# Fitting a helix to a protein E-like adhesin domain

How do you cover a patch of greasy side chains without stranding the polar groups scattered around it? That is the problem this site poses. Aliphatic and aromatic residues lie beside amides, carboxylates and exposed backbone, and burying a polar group without a partner is costly.

Our target is a surface-adhesin protein E-like domain-containing protein from Duganella: MKIPFIFAGLLLVSVNAAADWTKLTTHPGQVEYVDFSTVRTDGALKQIWQLQDFETEKCIGAACYRSIKSLHQYDCKHETSRIKYVVFYAEAMGQGRDLKTLNERELGSDGEFAPVVPGTQGYYEFQGICGTEQKKK

We start with an 83-residue minibinder: MEVKEKEDIIVALMIFKIRLQYYGPAAMKLSPPKINPKVFKKVNKKNIDKLKELAQEKVDKADNSIDEIEDLIDDLIEEIKKQ

Folding the sequences together gives this model.
Amino acid sequence: MKIPFIFAGLLLVSVNAAADWTKLTTHPGQVEYVDFSTVRTDGALKQIWQLQDFETEKCIGAACYRSIKSLHQYDCKHETSRIKYVVFYAEAMGQGRDLKTLNERELGSDGEFAPVVPGTQGYYEFQGICGTEQKKK
Amino acid sequence: MEVKEKEDIIVALMIFKIRLQYYGPAAMKLSPPKINPKVFKKVNKKNIDKLKELAQEKVDKADNSIDEIEDLIDDLIEEIKKQ
């Protein structure tokens, strides 16, 4: 009885803690994913982690990466979004050593809010994260 | 061009590719890459003008495809690596 109880608890924790990458788009040589379990509210904004997974290794100087995670923030009220962080990873699917991180300051204009455009990948993600919140206003 | 300067330009172009994948060709017009003007002056102006023209054409057609724009950016990145 007690052993099955502990085992079941560990399984539940593992499921909740595991990344849940949902494929959004395939481009030549890369696939884009989002993890809806990482949605968080930050004041009036919502944010979510994205993943770009490359078919082949990409290099910036001596640093060679296979995937990039980016933290995107969405202003559901104004229909805008921005990139807050970008992290380069050595292995596929956001695994391995984090090679480089770009914060808001390093991102510059790419860290500024811009309108989400209907018919784009960002708009699909916006609709999933913001849902009916815009219409409730 | 110094190694760090090349790397910074390449990173900036890659982040702009992420914005294109998200926002479509309008990313070039709505929020064009605000790479340091010194950095942008060191990139081939002809290729930048081609990016602007192509992005505007796609916006005018309501065409959200980005593969041609990404190819031009990739060519720019490879050109910078040679310098």

Every structure and outcome here is computed rather than measured, with the effect of each mutation inferred from how a prediction rates the interface. Each step mutates the binder and compares it with the parent, the best design so far.

## R to S at position 19, Y to N at 22, G to A at 24

This variant ranks far worse, and no reliable binding pose emerges. In the parent's first helix, R19 forms a salt bridge with the target's D110, while Y22 hydrogen-bonds to the target's Q50 and E125. Shorter side chains probably cannot reach these partners, though we cannot separate their effects from the loop mutation at 24.

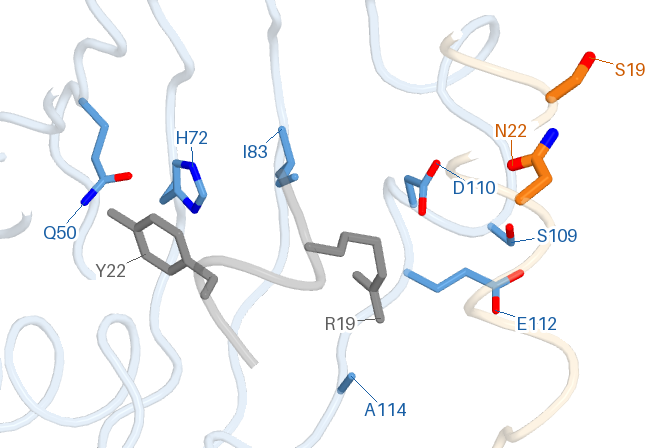
Y to N at 22 and R to S at 19, overlaid on the parent's pose, with old side chains gray, new ones orange and target residues, including Q50 and D110, blue. These views use one predicted model apiece and draw its polar contacts as dashes; a bond that most other predictions lack is treated as absent in the text.

## N to D at position 64

The calculation strongly disfavors this mutation and cannot place the binder with confidence. The parent's N64, in a loop, hydrogen-bonds to the backbone of the target's G119. Aspartate is similar in shape, so the likely trouble is exchanging a hydrogen-bond donor for a negative charge.

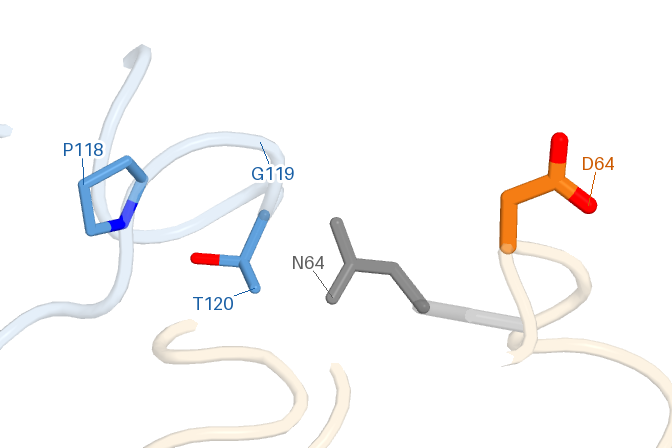
N to D at 64, overlaid on the parent's pose near the target's P118, G119 and T120.

## M to Q at position 14, I to M at 18, Y to L at 22

Together these rank better and give us a new parent. Q14 still lies against the target's Y65 and F88, and adds a hydrogen bond to Y65. M18 extends its reach from the target's I83 to V86. L22 gives up tyrosine's side-chain hydrogen bonds but nestles against the target's H72 and I83. Any of these could contribute.

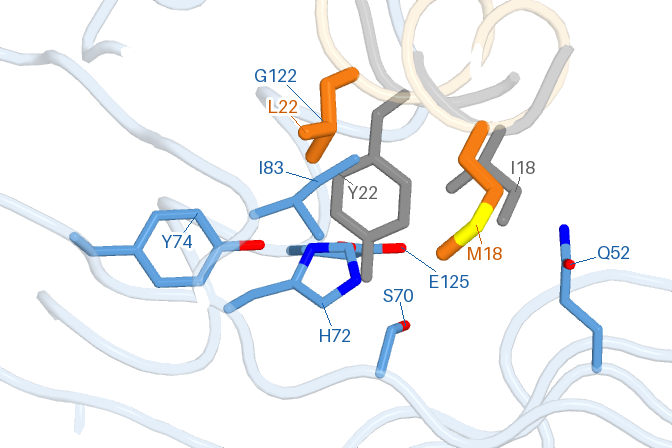
Y to L at 22 and I to M at 18, beside the target's H72 and I83.

## E to K at position 2, P to G at 33, F to E at 40

The design ranks higher, and we carry all three forward. None of these positions touches the target steadily, before or after. The binder's V11 gains contact with the target's F88 and loses K100, but the contacts offer no clear explanation.

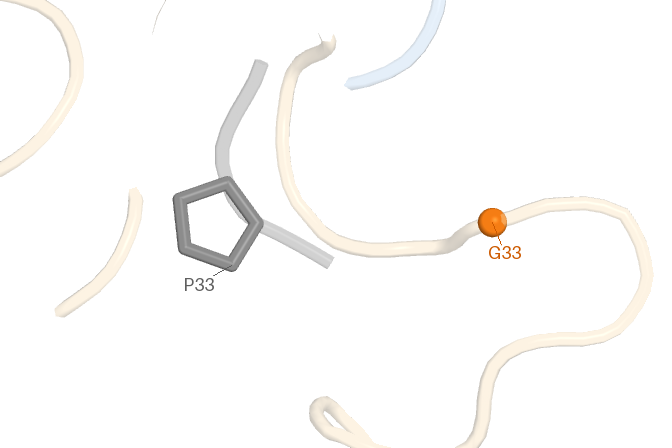
P to G at 33, with the old binder overlaid on the new pose and no target residue close enough to draw.

## I to L at position 10, R to I at 19, Y to M at 23

This combination ranks far lower. Arginine's hydrogen bond to the backbone of the target's D110 disappears, as does tyrosine's to the backbone of the target's S81. L10 settles against the target's I60, but the pose shifts, suggesting that the lost polar groups help position the helix.

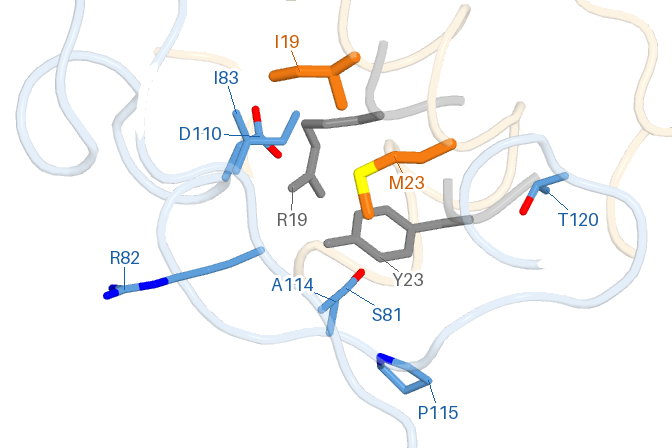
Y to M at 23 and R to I at 19, near the target's S81, I83 and D110.

## M to W at position 18, Q to G at 21, L to S at 22

The result ranks much worse, and the binder docks differently. W18 leaves the target's H72 and I83 for F88 and L107, while G21 and S22 lose the parent's contacts with the target's E32 and H72, respectively. Adding bulk while trimming nearby side chains may spoil the fit.

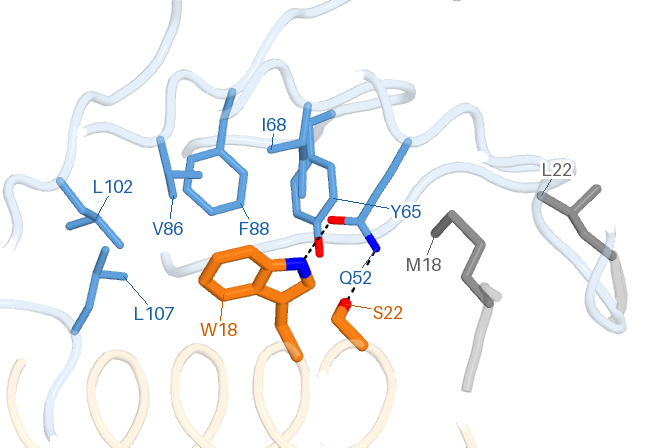
M to W at 18 and L to S at 22 near the target's Q52 and F88, with the old binder overlaid on the new pose.

## Y to V at position 23, N to F at 64, E to A at 70

These mutations are heavily disfavored. V23 only grazes the target's S81, and F64 trades a hydrogen bond to the target's P118 backbone for contact with V117. The binder's position 70 loses its faint touch on the target's H27. The missing hydrogen bonds are plausible culprits.

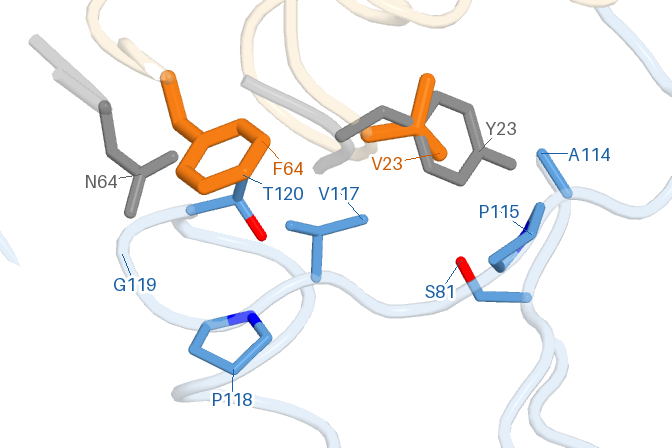
Y to V at 23 and N to F at 64, near the target's S81, V117 and P118.

## A to Q at position 26

The ranking barely moves, so the parent stays. Glutamine reaches from a binder loop to the target's V117, where alanine makes no lasting contact. An extra contact need not bring a gain.

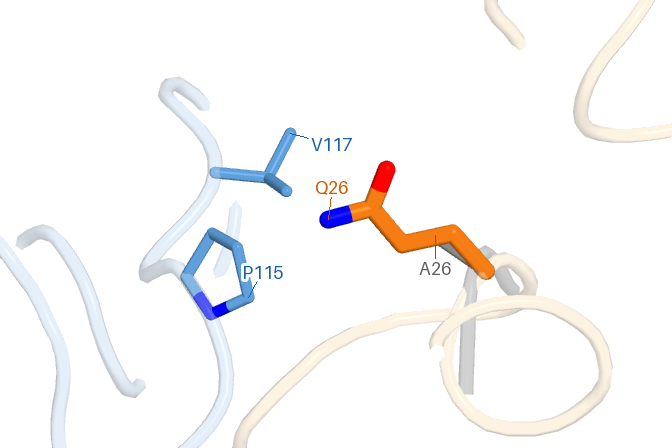
A to Q at 26, beside the target's P115 and V117.

## E to L at position 70

Leucine here ranks far below the parent. It rests against the target's H27, which glutamate only brushes from the fourth helix. Elsewhere, the binder's N64 loses its bond to the target's P118, and L22 leaves the target's I83. The harm may be indirect.

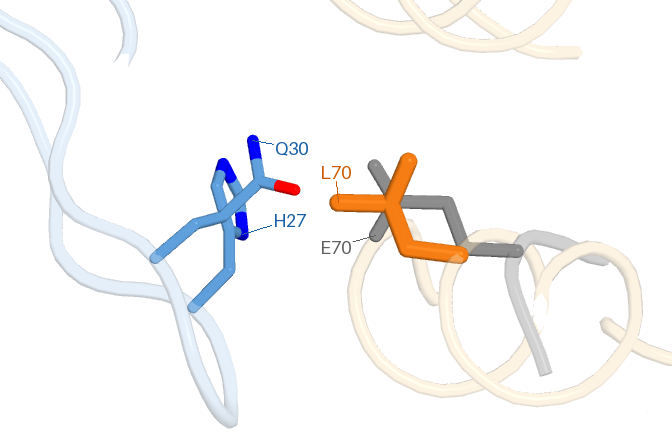
E to L at 70, near the target's H27 and Q30.

## M to F at position 18, R to Y at 19, K to V at 81

This variant ranks about level with the parent, which we keep. The pose shifts: F18 meets the target's Q52, I68 and S70, and Y19 bonds to the target's L107 backbone instead of D110. V81 largely withdraws from the target's C59. New contacts apparently offset those lost.

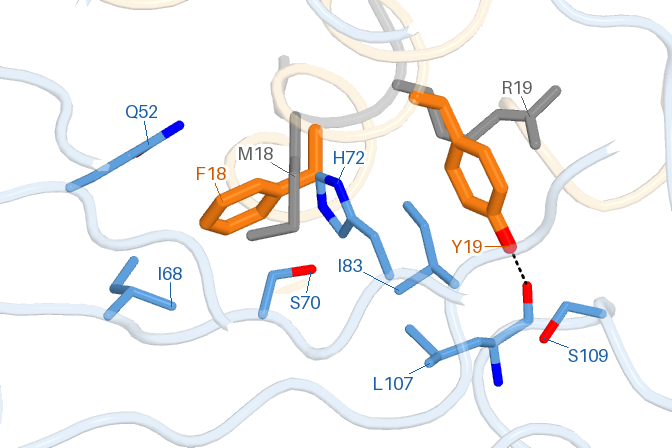
M to F at 18 and R to Y at 19, near the target's Q52, I68 and L107.

## L to Y at position 22, N to I at 36, E to K at 70

The calculation has no real preference, and the parent stands. Y22 regains hydrogen bonds to the target's Q50 and E125, while I36 loses asparagine's bond to the target's D110. K70 stays at the fringe. In this company, tyrosine serves about as well as leucine.

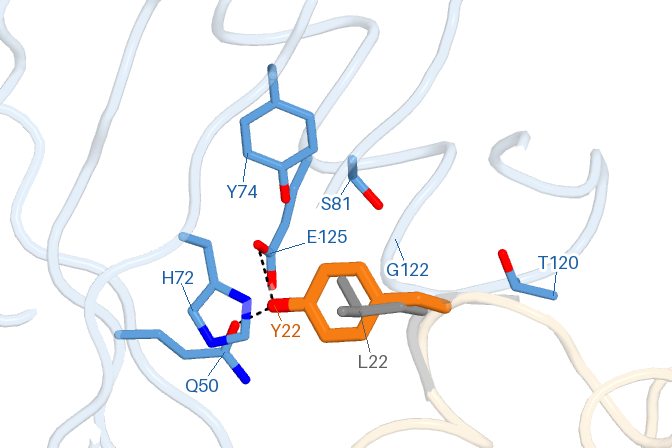
L to Y at 22, among the target's Q50, H72 and E125.

## V to P at position 11, R to Q at 19, Y to L at 23

These rank much lower, with no dependable pose. The parent's V11 sits against the target's I60, F88 and L102. Proline may distort the helix there, while the other mutations replace hydrogen-bonding partners of the target's D110 and S81.

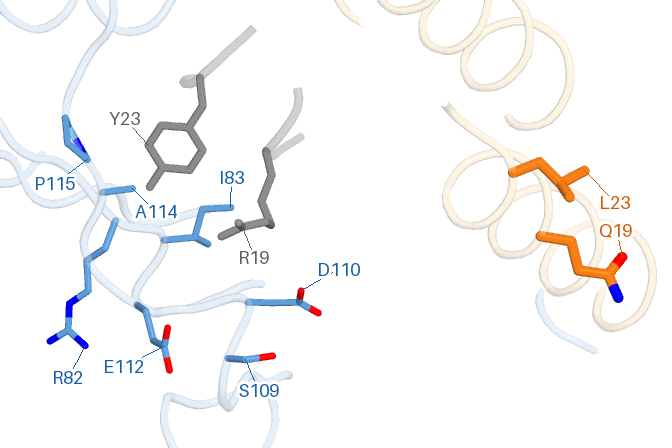
Y to L at 23 and R to Q at 19, overlaid on the parent's pose near the target's D110 and A114.

## R to I at position 19, L to E at 22, K to Y at 34

The variant is strongly disfavored, and its placement is uncertain. Isoleucine cannot make arginine's bond to the target's D110, and glutamate would put a charge where leucine meets the target's I83. Either could hurt, and we cannot rule out position 34, which barely reaches the target in the parent.

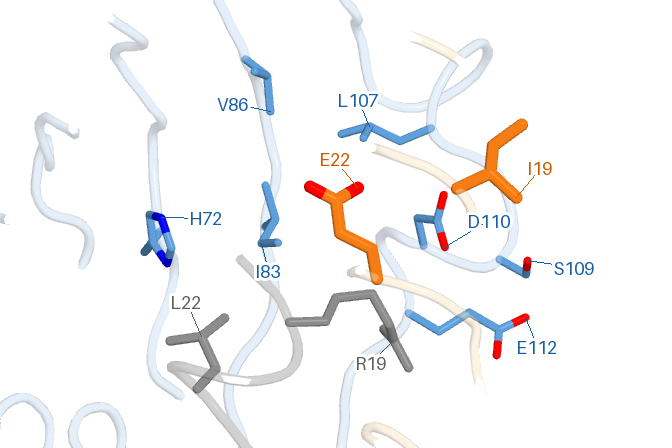
L to E at 22 and R to I at 19, overlaid on the parent's pose near the target's I83 and D110.

## Q to P at position 21

Proline ranks far worse. It keeps a backbone hydrogen bond with the target's G122 but loses glutamine's bonds to the target's E32 and Q52. That loss, perhaps with strain in the helix, probably explains the drop.

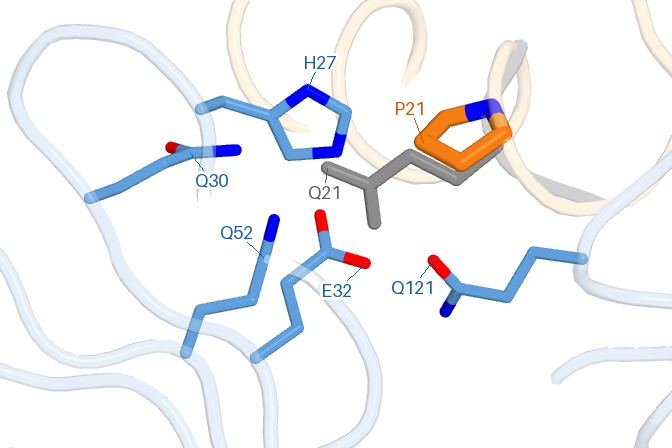
Q to P at 21, near the target's E32, Q52 and Q121.

## V to I at position 11

The ranking is essentially unchanged, and we keep valine. Isoleucine touches the same target residues, I60, F88 and L102, and also K100. There seems to be room for the extra carbon, but little reward.

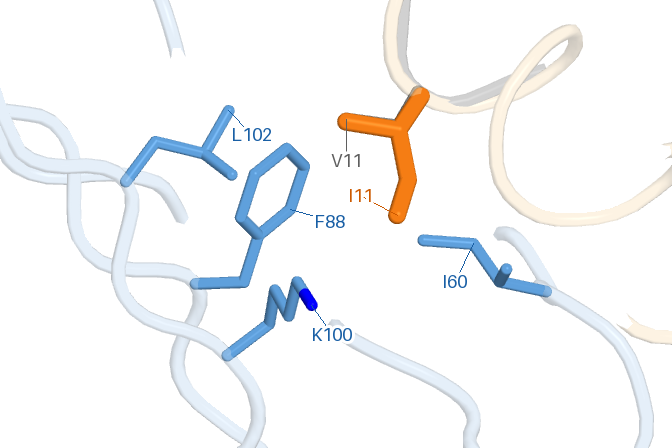
V to I at 11, among the target's I60, F88, K100 and L102.

## E to L at position 7

This mutation ranks higher and joins the parent. Glutamate lies against the target's I60 and G61, whereas leucine only skims I60 and A63. Meanwhile, the binder's V3 and K6 meet I60, and its D8 forms a salt bridge with the target's K100. The benefit may come from reseating this end of the helix.

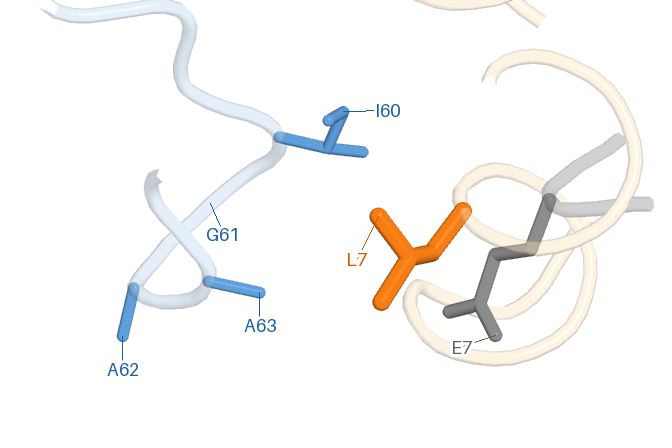
E to L at 7, beside the target's I60, G61 and A63.

## F to Y at position 16, L to E at 22, Y to S at 23

The design ranks far lower and finds no convincing pose. The parent's F16 is peripheral, but its L22 covers the target's H72 and I83, and its Y23 bonds to the target's S81 and R82. A buried carboxylate and a missing aromatic ring are likely liabilities.

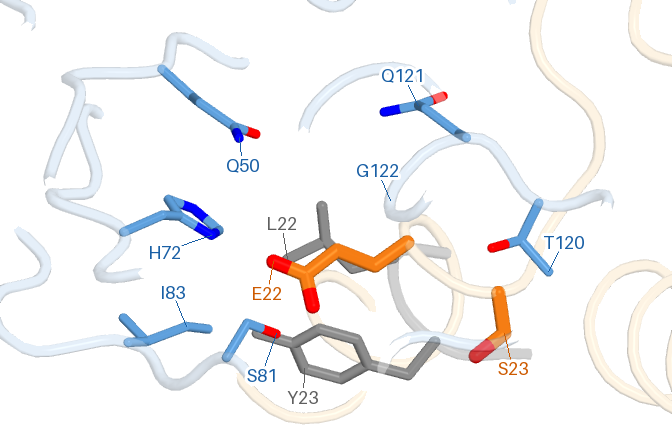
L to E at 22 and Y to S at 23, near the target's H72, S81 and I83.

## V to I at position 11, L to K at 22, N to Q at 64

The calculation disfavors this set by a wide margin. I11 keeps valine's contacts, and K22 forms salt bridges with the target's E32 and E125. However, K22 leaves the target's I83, and Q64 loses the bond to the target's P118. Since isoleucine alone is neutral in the previous parent, suspicion falls on the other two.

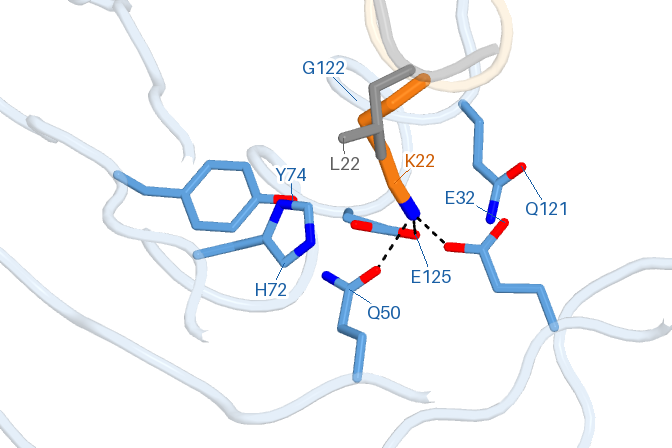
L to K at 22, near the target's E32, H72 and E125.

## What this target wants

The best design is the parent carrying E to L at position 7, and it ranks far above the start: MKVKEKLDIIVALQIFKMRLQLYGPAAMKLSPGKINPKVEKKVNKKNIDKLKELAQEKVDKADNSIDEIEDLIDDLIEEIKKQ

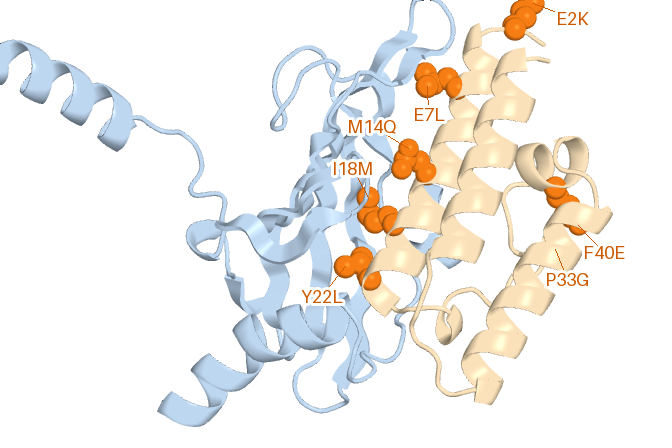
The final complex, with the target pale blue, the binder pale orange and changed side chains as orange spheres.

The predictions favor an interface carried by the binder's first helix. Nonpolar V11 and I15 cover the target's F88 and L102, flexible M18 fits by the target's I68 and I83, and L22 meets the target's H72. Tyrosine is also tolerated at 22, while every variant with a charged or small polar residue there ranks far worse, always alongside other mutations.

Around this core, the predictions favor hydrogen-bonding side chains: Q14 for the target's Y65, R19 for its D110, Q21 for its Q30 and Q52, and Y23 for its S81. In the loop, they favor asparagine at 64 against the target's backbone. At the edge, they prefer leucine to glutamate at 7, but the reverse at 70.

The clearest things to avoid, each tested alone, are aspartate at 64, proline at 21 and leucine at 70. Giving up Y23 also looks risky, since every variant that replaces it is strongly disfavored by the calculation.